Target, a putative ligase protein from an unclassified Mesorhizobium (possibly one domain of it): MSGEPWYGIGRNGQAFFRWDLASHDPTDRLFFAILAEQMIVPILESRAVAWQRELGLGGKRIRPSHRHISLAMLGDHDGLPRLLVEDACYAGSLVRAQVFDVSFNRLSSFGGGALVLRASDGIPQFEAFWRAFTAALLDSPLKRAVPNSIEPHVTLLRDKARVSKVEERAVEPIGWTVREFVLIHSFLRQDRYQVIRRWQLSGQDDAHAVM

Starting nanobody, numbered sequentially along the chain: QVQLQESGGGLVAAGGSLRLSCAASGNISSFYIMGWYRQAPGKERELVASIDVYGSTAYADSVKGRFTISRDNAKNTVYLAMASLKPEDTAVYYCAAGKYWFPFGGGRDESDYDYWGQGTQVTVSS

Computed backbone of the complex, before any changes:
Amino acid sequence: MSGEPWYGIGRNGQAFFRWDLASHDPTDRLFFAILAEQMIVPILESRAVAWQRELGLGGKRIRPSHRHISLAMLGDHDGLPRLLVEDACYAGSLVRAQVFDVSFNRLSSFGGGALVLRASDGIPQFEAFWRAFTAALLDSPLKRAVPNSIEPHVTLLRDKARVSKVEERAVEPIGWTVREFVLIHSFLRQDRYQVIRRWQLSGQDDAHAVM
Amino acid sequence: QVQLQESGGGLVAAGGSLRLSCAASGNISSFYIMGWYRQAPGKERELVASIDVYGSTAYADSVKGRFTISRDNAKNTVYLAMASLKPEDTAVYYCAAGKYWFPFGGGRDESDYDYWGQGTQVTVSS
């Protein structure tokens, strides 16, 4: 069973829970994320194609431009409510954090049949960012969207039949400098993302005294 | 300060209908979730239905298809339309409201709600 909450939200009064989703077909997802840097996207895809072939996985690769580190899920909807988007943009505007590096050196399997890249020893600078991000959301109406804990990872593909049998292994590290986080509108029927808002992280040199 | 006032409870024959209303008063800001809970004698209080400010709803399995929650944001009022009532629906029904939004089936925990009404009795006779 996956450890992530399951969403089932619709304007027809259907239930929030996964066992009730069959009576409603949401069209729009809203979430906060860190998108993979543009220069890294083709490298991730080249590796994902190679690993999928090597491991004999028949599932669907995540669209290369959609690969990301998930931060907080704001649910699935039948049209995004205007007030929810406004609240999310406000909450994002409260985040104060510095740019940081991420590096992923393990290929592994997560629940839901996800083949992922993760870090073997965590990412300490991500933890500092995560504290700032969660502090901002905890001080907003969206505090219940913040998971209790998070392991940063990038999903490459999903294959429910075979991924659970993939043993974790070391891989050549791949990563980038995180300079922004985003609020994403996912058009679920079109497999398309729209970035609603971007927030730039601050540089690490602000403490330099010129005087 | 916020006060919640339930109305519409009473005695009704099995198969009958009732509509409960809950109006918020006092210093009203937007509530991000509102809901109805019920407690039968000797039982734990349980969620009946919830609705958020964005219009999303949830129902207990035992009432799905028979009860409908709705919200009038202009009046800060939530309603519970109850149809096809059964003796097992007999309970004290409580209105609740919360300041926080929940993307994952919110309103299941009583701690999700910051304000509670006094309750209204619904009795369904066989």
């Amino acid at each position: 069973m996956s450890g992530e909450p399951w969403y089932g939200i619709g304007r027809n009064g259907q239930a929030f829970f996964r066992w009730d989703l069959a009576s409603h077909d949401p069209t729009d997802r809203l979430f906060f994320a860190i998108l993979a840097e543009q220069m890294i996207v083709p490298i991730l895809e080249s590796r994902a194609v190679a690993w999928q072939r090597e491991l004999g996985l028949g599932g669907k690769r995540i669209r290369p431009s959609h690969r990301h580190i998930s931060l907080a899920m704001l649910g699935d909807h039948d049209g995004l409510p205007r007030l929810l988007v406004e609240d999310a943009c406000y909450a994002g505007s409260l985040v104060r954090a510095q740019v940081f590096d991420v590096s992923f050196n393990r290929l592994s399997s997560f629940g839901g049949g996800a083949l992922v890249l993760r870090a073997s020893d965590g990412i300490p600078q991500f933890e500092a960012f995560w504290r700032a991000f969660t502090a901002a959301l905890l001080d907003s109406p969206l505090k219940r969207a913040v998971p209790n804990s998070i392991e940063p990872h990038v999903t490459l593909l999903r294959d429910k039949a075979r991924v659970s049998k993939v043993e974790e292994r070391a891989v050549e590290p791949i990563g980038w400098t995180v300079r922004e986080f985003v609020l994403i509108h996912s058009f679920l029927r079109q497999d398309r993302y729209q970035v609603i808002r971007r927030w730039q992280l601050s540089g690490q040199d602000d403490a330099h005294a010129v005087m | 300060q916020v006060q919640l006032q339930e109305s519409g409870g009473g005695l009704v024959a099995a198969g009958g209908s009732l509509r409960l209303s809950c109006a918020a008063s006092g210093n009203i800001s937007s509530f991000y979730i509102m809901g109805w809970y019920r407690q039968a004698p000797g039982k734990e209080r349980e969620l009946v239905a919830s609705i958020d400010v964005y219009g999303s709803t949830a129902y207990a399995d035992s009432v799905k298809g028979r009860f409908t929650i709705s919200r009038d944001n202009a009046k800060n009022t939530v309603y519970l339309a109850m149809a096809s009532l059964k003796p097992e629906d007999t309970a004290v029904y409580y209105c609740a409201a919360g300041k926080y939004w929940f993307p994952f089936g919110g309103g299941r925990d009583e701690s999700d709600y910051d304000y509670w009404g006094q309750g209204t009795q619904v009795t369904v006779s066989s």

All structures and binding effects described here were predicted by computation, not measured.

## Candidate 1

The starting design, the first incumbent, received S50->G in CDR2 and F104->M in CDR3. S50 had no stable contact, while F104 lay against target Y7 and M73. Predicted affinity was essentially unchanged, and neither edit was kept. In a shifted pose, G50 grazed target W19, and M104 retained M73 and formed a main-chain hydrogen bond with target F17, perhaps offsetting the loss of Y7.

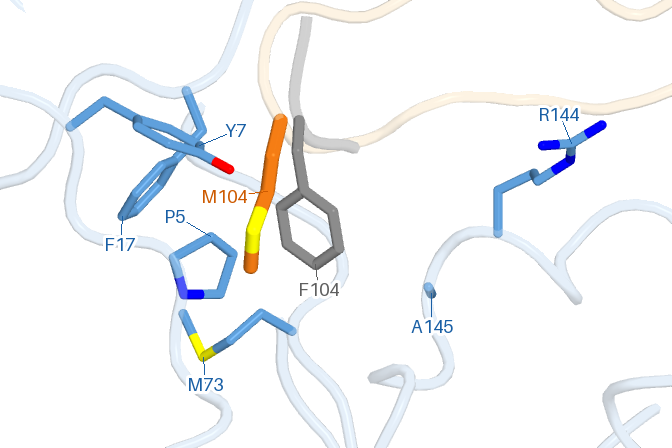
F104->M near target Y7, F17 and M73, with the old side chain gray, the new one orange and target residues blue. Each close-up shows one of several predicted models, with close polar atoms joined by dashes; the description keeps to bonds found in a majority of the models.

## Candidate 2

The edits were Y32->W in CDR1, Y54->I in CDR2 and S111->H in CDR3. Both tyrosines hydrogen-bonded to target D87; Y32 also met target P141, and Y54 covered target P81, L83 and L84. S111 only brushed target R144. The candidate ranked worse and could not be placed reliably. Losing both hydroxyl donors to D87 was a plausible cause.

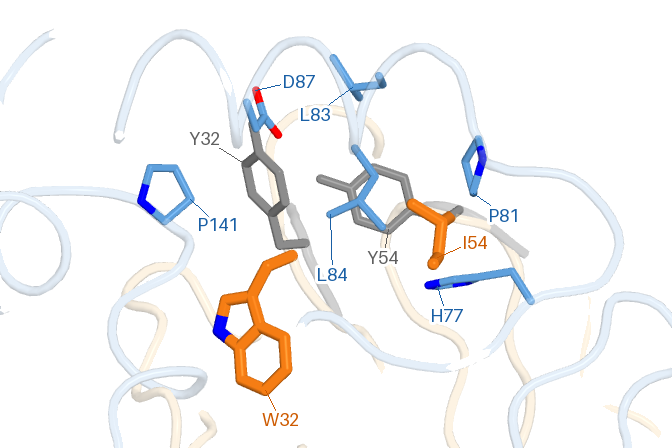
Y54->I and Y32->W overlaid on the incumbent's pose, near target L83, L84, D87 and P141.

## Candidate 3

Y32->H and Y54->H replaced the same two partners of target D87, and D52->G removed a CDR2 side chain with no persistent contact. These edits were expected to reduce affinity, and no dependable pose emerged. Histidine can donate a hydrogen bond, but it is shorter than tyrosine and may have fallen short of D87.

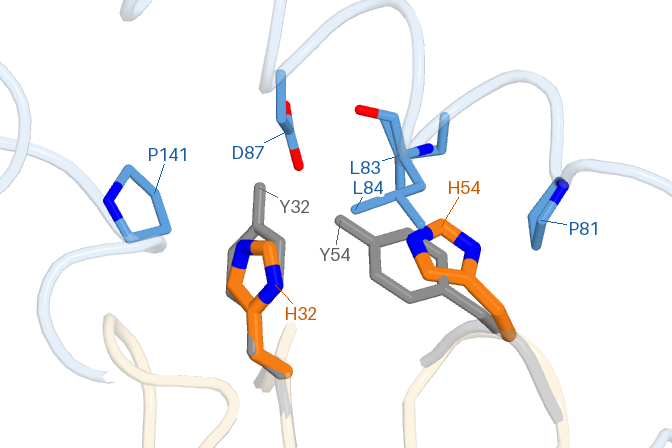
Y54->H and Y32->H overlaid on the incumbent's pose, near target L83, D87 and P141.

## Candidate 4

A58->I in CDR2 accompanied F102->E and G106->L in CDR3. Only F102 had a regular partner, target R144. The result was a predicted loss, with the binding mode uncertain. Although glutamate complements arginine in charge, a ring may have served better there; the added bulk at 58 or 106 could also have been responsible.

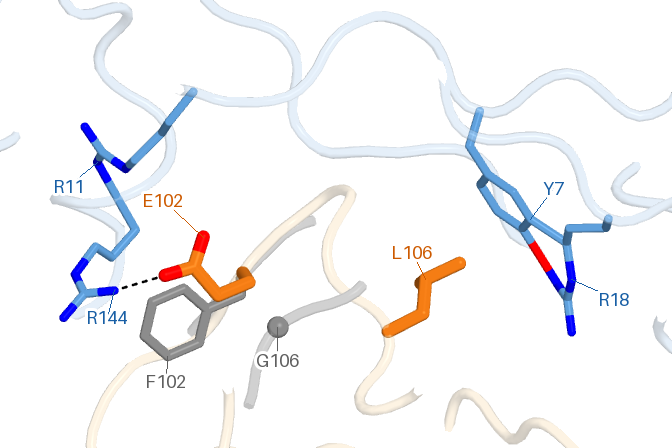
F102->E and G106->L with target R11, R18 and R144.

## Candidate 5

Y100->D and E110->P both fell in CDR3. Y100 rested against target P141 and K143, whereas E110 had no lasting contact. The pair was expected to enhance affinity greatly, and this candidate became the incumbent. The pose moved, and D100 formed salt bridges with target K143 and R144. Matching these adjacent positive charges probably drove the gain, though P110, also without a partner, may have stiffened the loop.

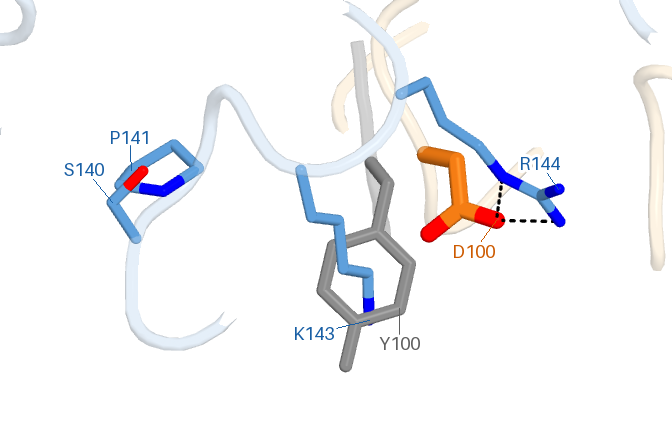
Y100->D beside target P141, K143 and R144.

## Candidate 6

This candidate combined Y32->W, D100->Y and D109->L. Y32 now touched only target P141, D100 paired with target K143 and R144, and D109 was unengaged. It ranked far worse, with no trustworthy placement. Removing the salt bridges probably contributed, but the starting design had docked with Y100, so the other substitutions may have mattered too.

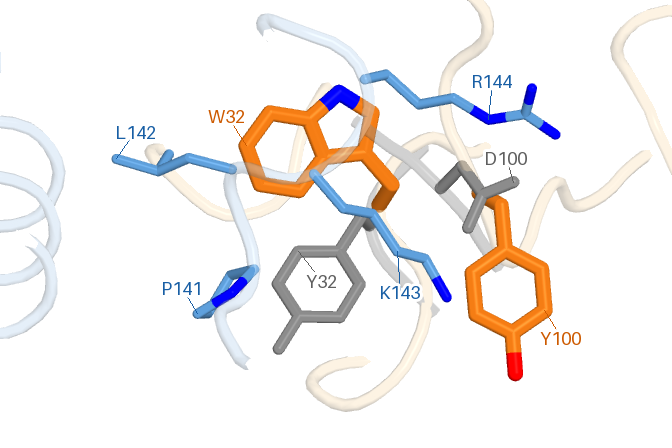
D100->Y and Y32->W overlaid on the incumbent's pose, near target P141, K143 and R144.

## Candidate 7

Y32->K replaced the ring against target P141, and F102->Y added a hydroxyl to the ring contacting target R11 and R144. The edits were expected to help, and both were carried forward. In an adjusted pose, K32 only skimmed P141, while Y102 contacted target W6 and R144 and hydrogen-bonded to the latter. Binder D112 also gained a salt bridge with target R18. These polar contacts could explain the gain, although neither edit was tested alone.

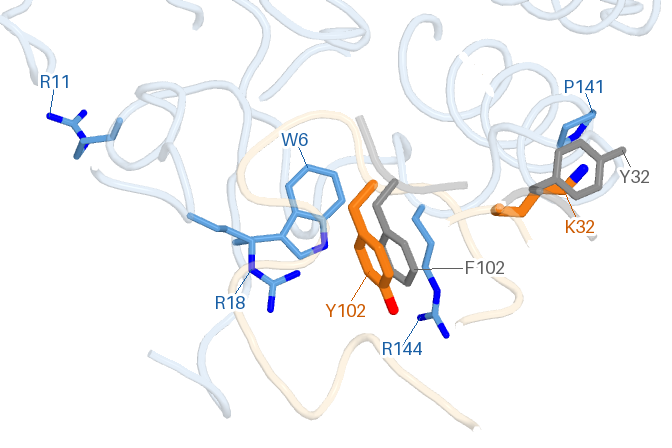
F102->Y and Y32->K with target W6, R11, P141 and R144.

## Candidate 8

Y54->L and A58->L altered CDR2. Y54 lay across target P81, L83 and L84 and hydrogen-bonded to target D87; A58 had no regular partner. A large predicted loss followed, and the pose became uncertain. Leucine matched the nonpolar character of this patch but offered neither a flat ring nor a donor for D87, a likely handicap.

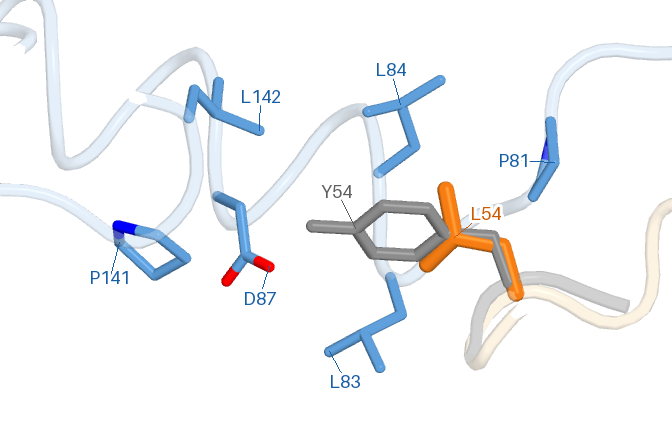
Y54->L overlaid on the incumbent's pose, near target P81, L83, L84 and D87.

## Candidate 9

Y54->R was paired with R108->Y in CDR3. Y54 held the patch around target D87, and R108 lay along target W19 and L21. The combination was expected to hurt considerably, and it gave no reliable complex. Arginine could in principle pair with D87, but its charge may have suited the neighbouring leucines poorly. The effect of Y108 could not be separated.

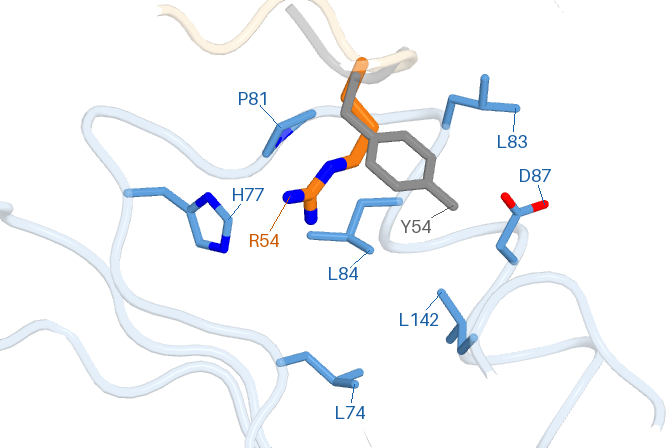
Y54->R overlaid on the incumbent's pose, near target L83, L84 and D87.

## Candidate 10

The edits were Y54->K, A58->K and P103->V. Y54 again supplied the contacts around target D87, A58 had none, and P103 sat against target W6, L74 and A145. This candidate ranked far below the incumbent, with its placement unresolved. Lysine probably covered the nonpolar patch less well than tyrosine, and losing proline may have loosened CDR3.

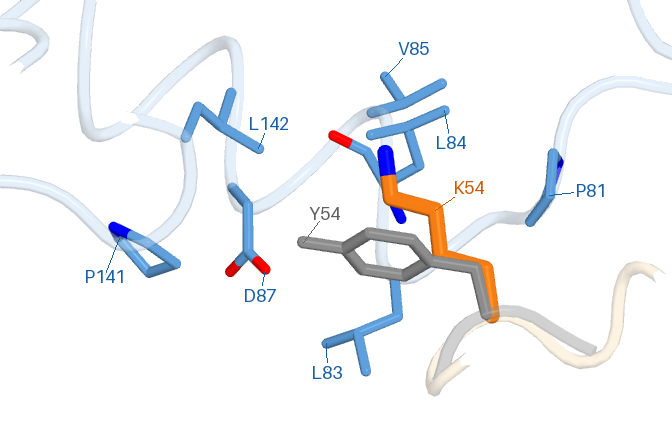
Y54->K overlaid on the incumbent's pose, near target P81, L83, L84 and D87.

## Candidate 11

K99->L, G106->T and D109->V were made in CDR3. K99 had no stable contact, G106 grazed target W19, and D109 now formed a salt bridge with target R18. The set yielded a predicted gain and became the incumbent. L99 remained unengaged, T106 brushed R18, and V109 settled against target L21. The main chain of binder F104 and G105 gained hydrogen bonds to R18, while binder Y102 lost target W6. The new bonds and nonpolar contact apparently outweighed the lost salt bridge.

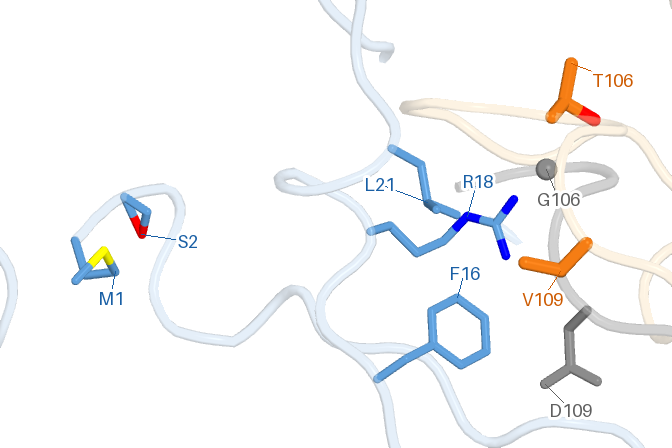
D109->V and G106->T near target R18 and L21.

## Candidate 12

D100->L removed the charge facing target K143 and R144, and Y102->F removed the hydroxyl from a ring contacting target R18 and R144. Together they were expected to reduce affinity sharply. F102 kept both neighbours, whereas L100 still touched R144 but could form no salt bridge. This pointed to the charge at 100 as the main loss.

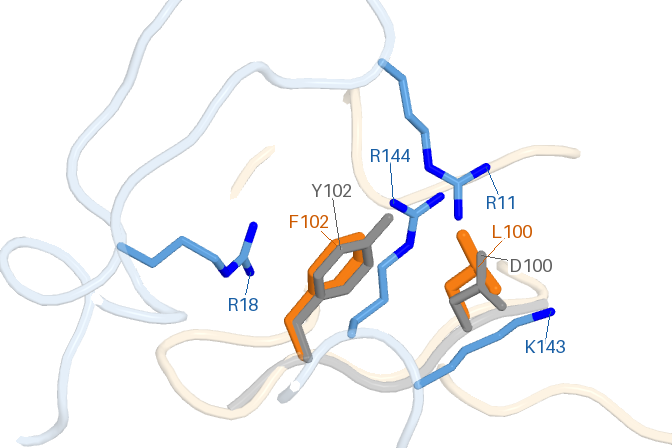
Y102->F and D100->L with target R18, K143 and R144.

## Candidate 13

S111->D and Y113->F changed the end of CDR3, where S111 abutted target G10 and Y113 lightly touched target R11. The candidate ranked worse. The pose shifted and neither new residue held a contact. Binder S56 and K64 reached target H77 and H24, respectively, but binder Y102 lost target R18, and binder F104 lost target M73 and its hydrogen bond to R18. Aspartate may have fitted poorly against G10, displacing the loop.

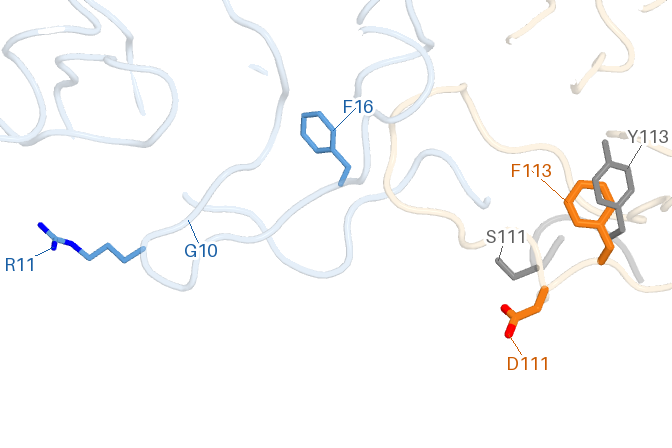
S111->D and Y113->F near target G10 and R11.

## Candidate 14

S56->D in CDR2 was combined with Y102->W and G105->L. S56 grazed target P81, Y102 contacted target R18 and R144, and the G105 backbone hydrogen-bonded to R18. The predicted loss was large, and no credible pose was found. The bulkier residues may have crowded the loop around R18, though a role for D56 could not be excluded.

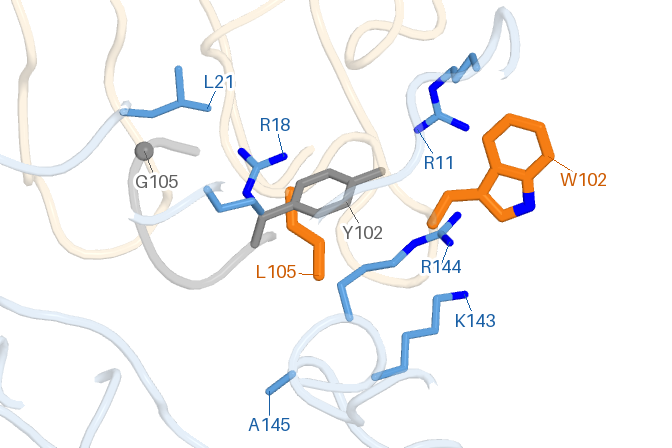
Y102->W and G105->L overlaid on the incumbent's pose, near target R18 and R144.

## Candidate 15

G105->S and T106->I altered the residues that, respectively, hydrogen-bonded to and brushed target R18. The candidate ranked level with the incumbent and was not adopted. S105 made only glancing contact with R18, I106 had no stable partner, and binder Y102 and F104 lost their contact and hydrogen bond, respectively, with R18. The contacts did not explain why these losses cost so little.

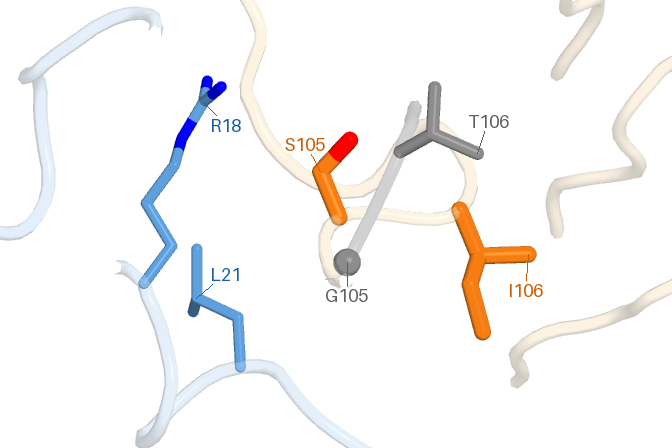
G105->S and T106->I near target R18 and L21.

## Final design and target preferences

Candidate 11 was the best overall, carrying Y32->K, K99->L, Y100->D, F102->Y, G106->T, D109->V and E110->P. It ranked far better than the starting design, and its interface was predicted with moderate confidence.

Final sequence: QVQLQESGGGLVAAGGSLRLSCAASGNISSFKIMGWYRQAPGKERELVASIDVYGSTAYADSVKGRFTISRDNAKNTVYLAMASLKPEDTAVYYCAAGLDWYPFGTGRVPSDYDYWGQGTQVTVSS

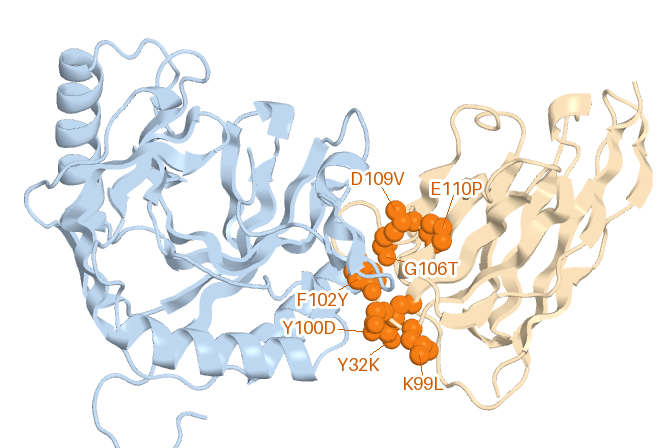
The whole final complex, with the target pale blue, the binder pale orange and side chains that differ from the start as orange spheres.

The predictions favored acidic CDR3 residues opposite the target's basic side chains: D100 against K143 and R144, D112 against R18, and D114 against R11. They also favored tyrosine at binder position 54, covering target P81, L83, L84 and L142 while hydrogen-bonding to D87. Every candidate that replaced it fared worse, although each carried other edits.

Nonpolar CDR3 contacts completed the modelled interface. Binder W101 and P103 met target L74 and its surroundings, Y102 lay against target R18 and R144, F104 reached target W19 and M73, and V109 met target L21. Binder positions 104 to 106 tolerated some variation. The predictions argued against removing the charge at 100 or the tyrosine at 54 and, more tentatively, against tryptophan at 32, glutamate or tryptophan at 102, bulk at 58 or 105, and aspartate at 111.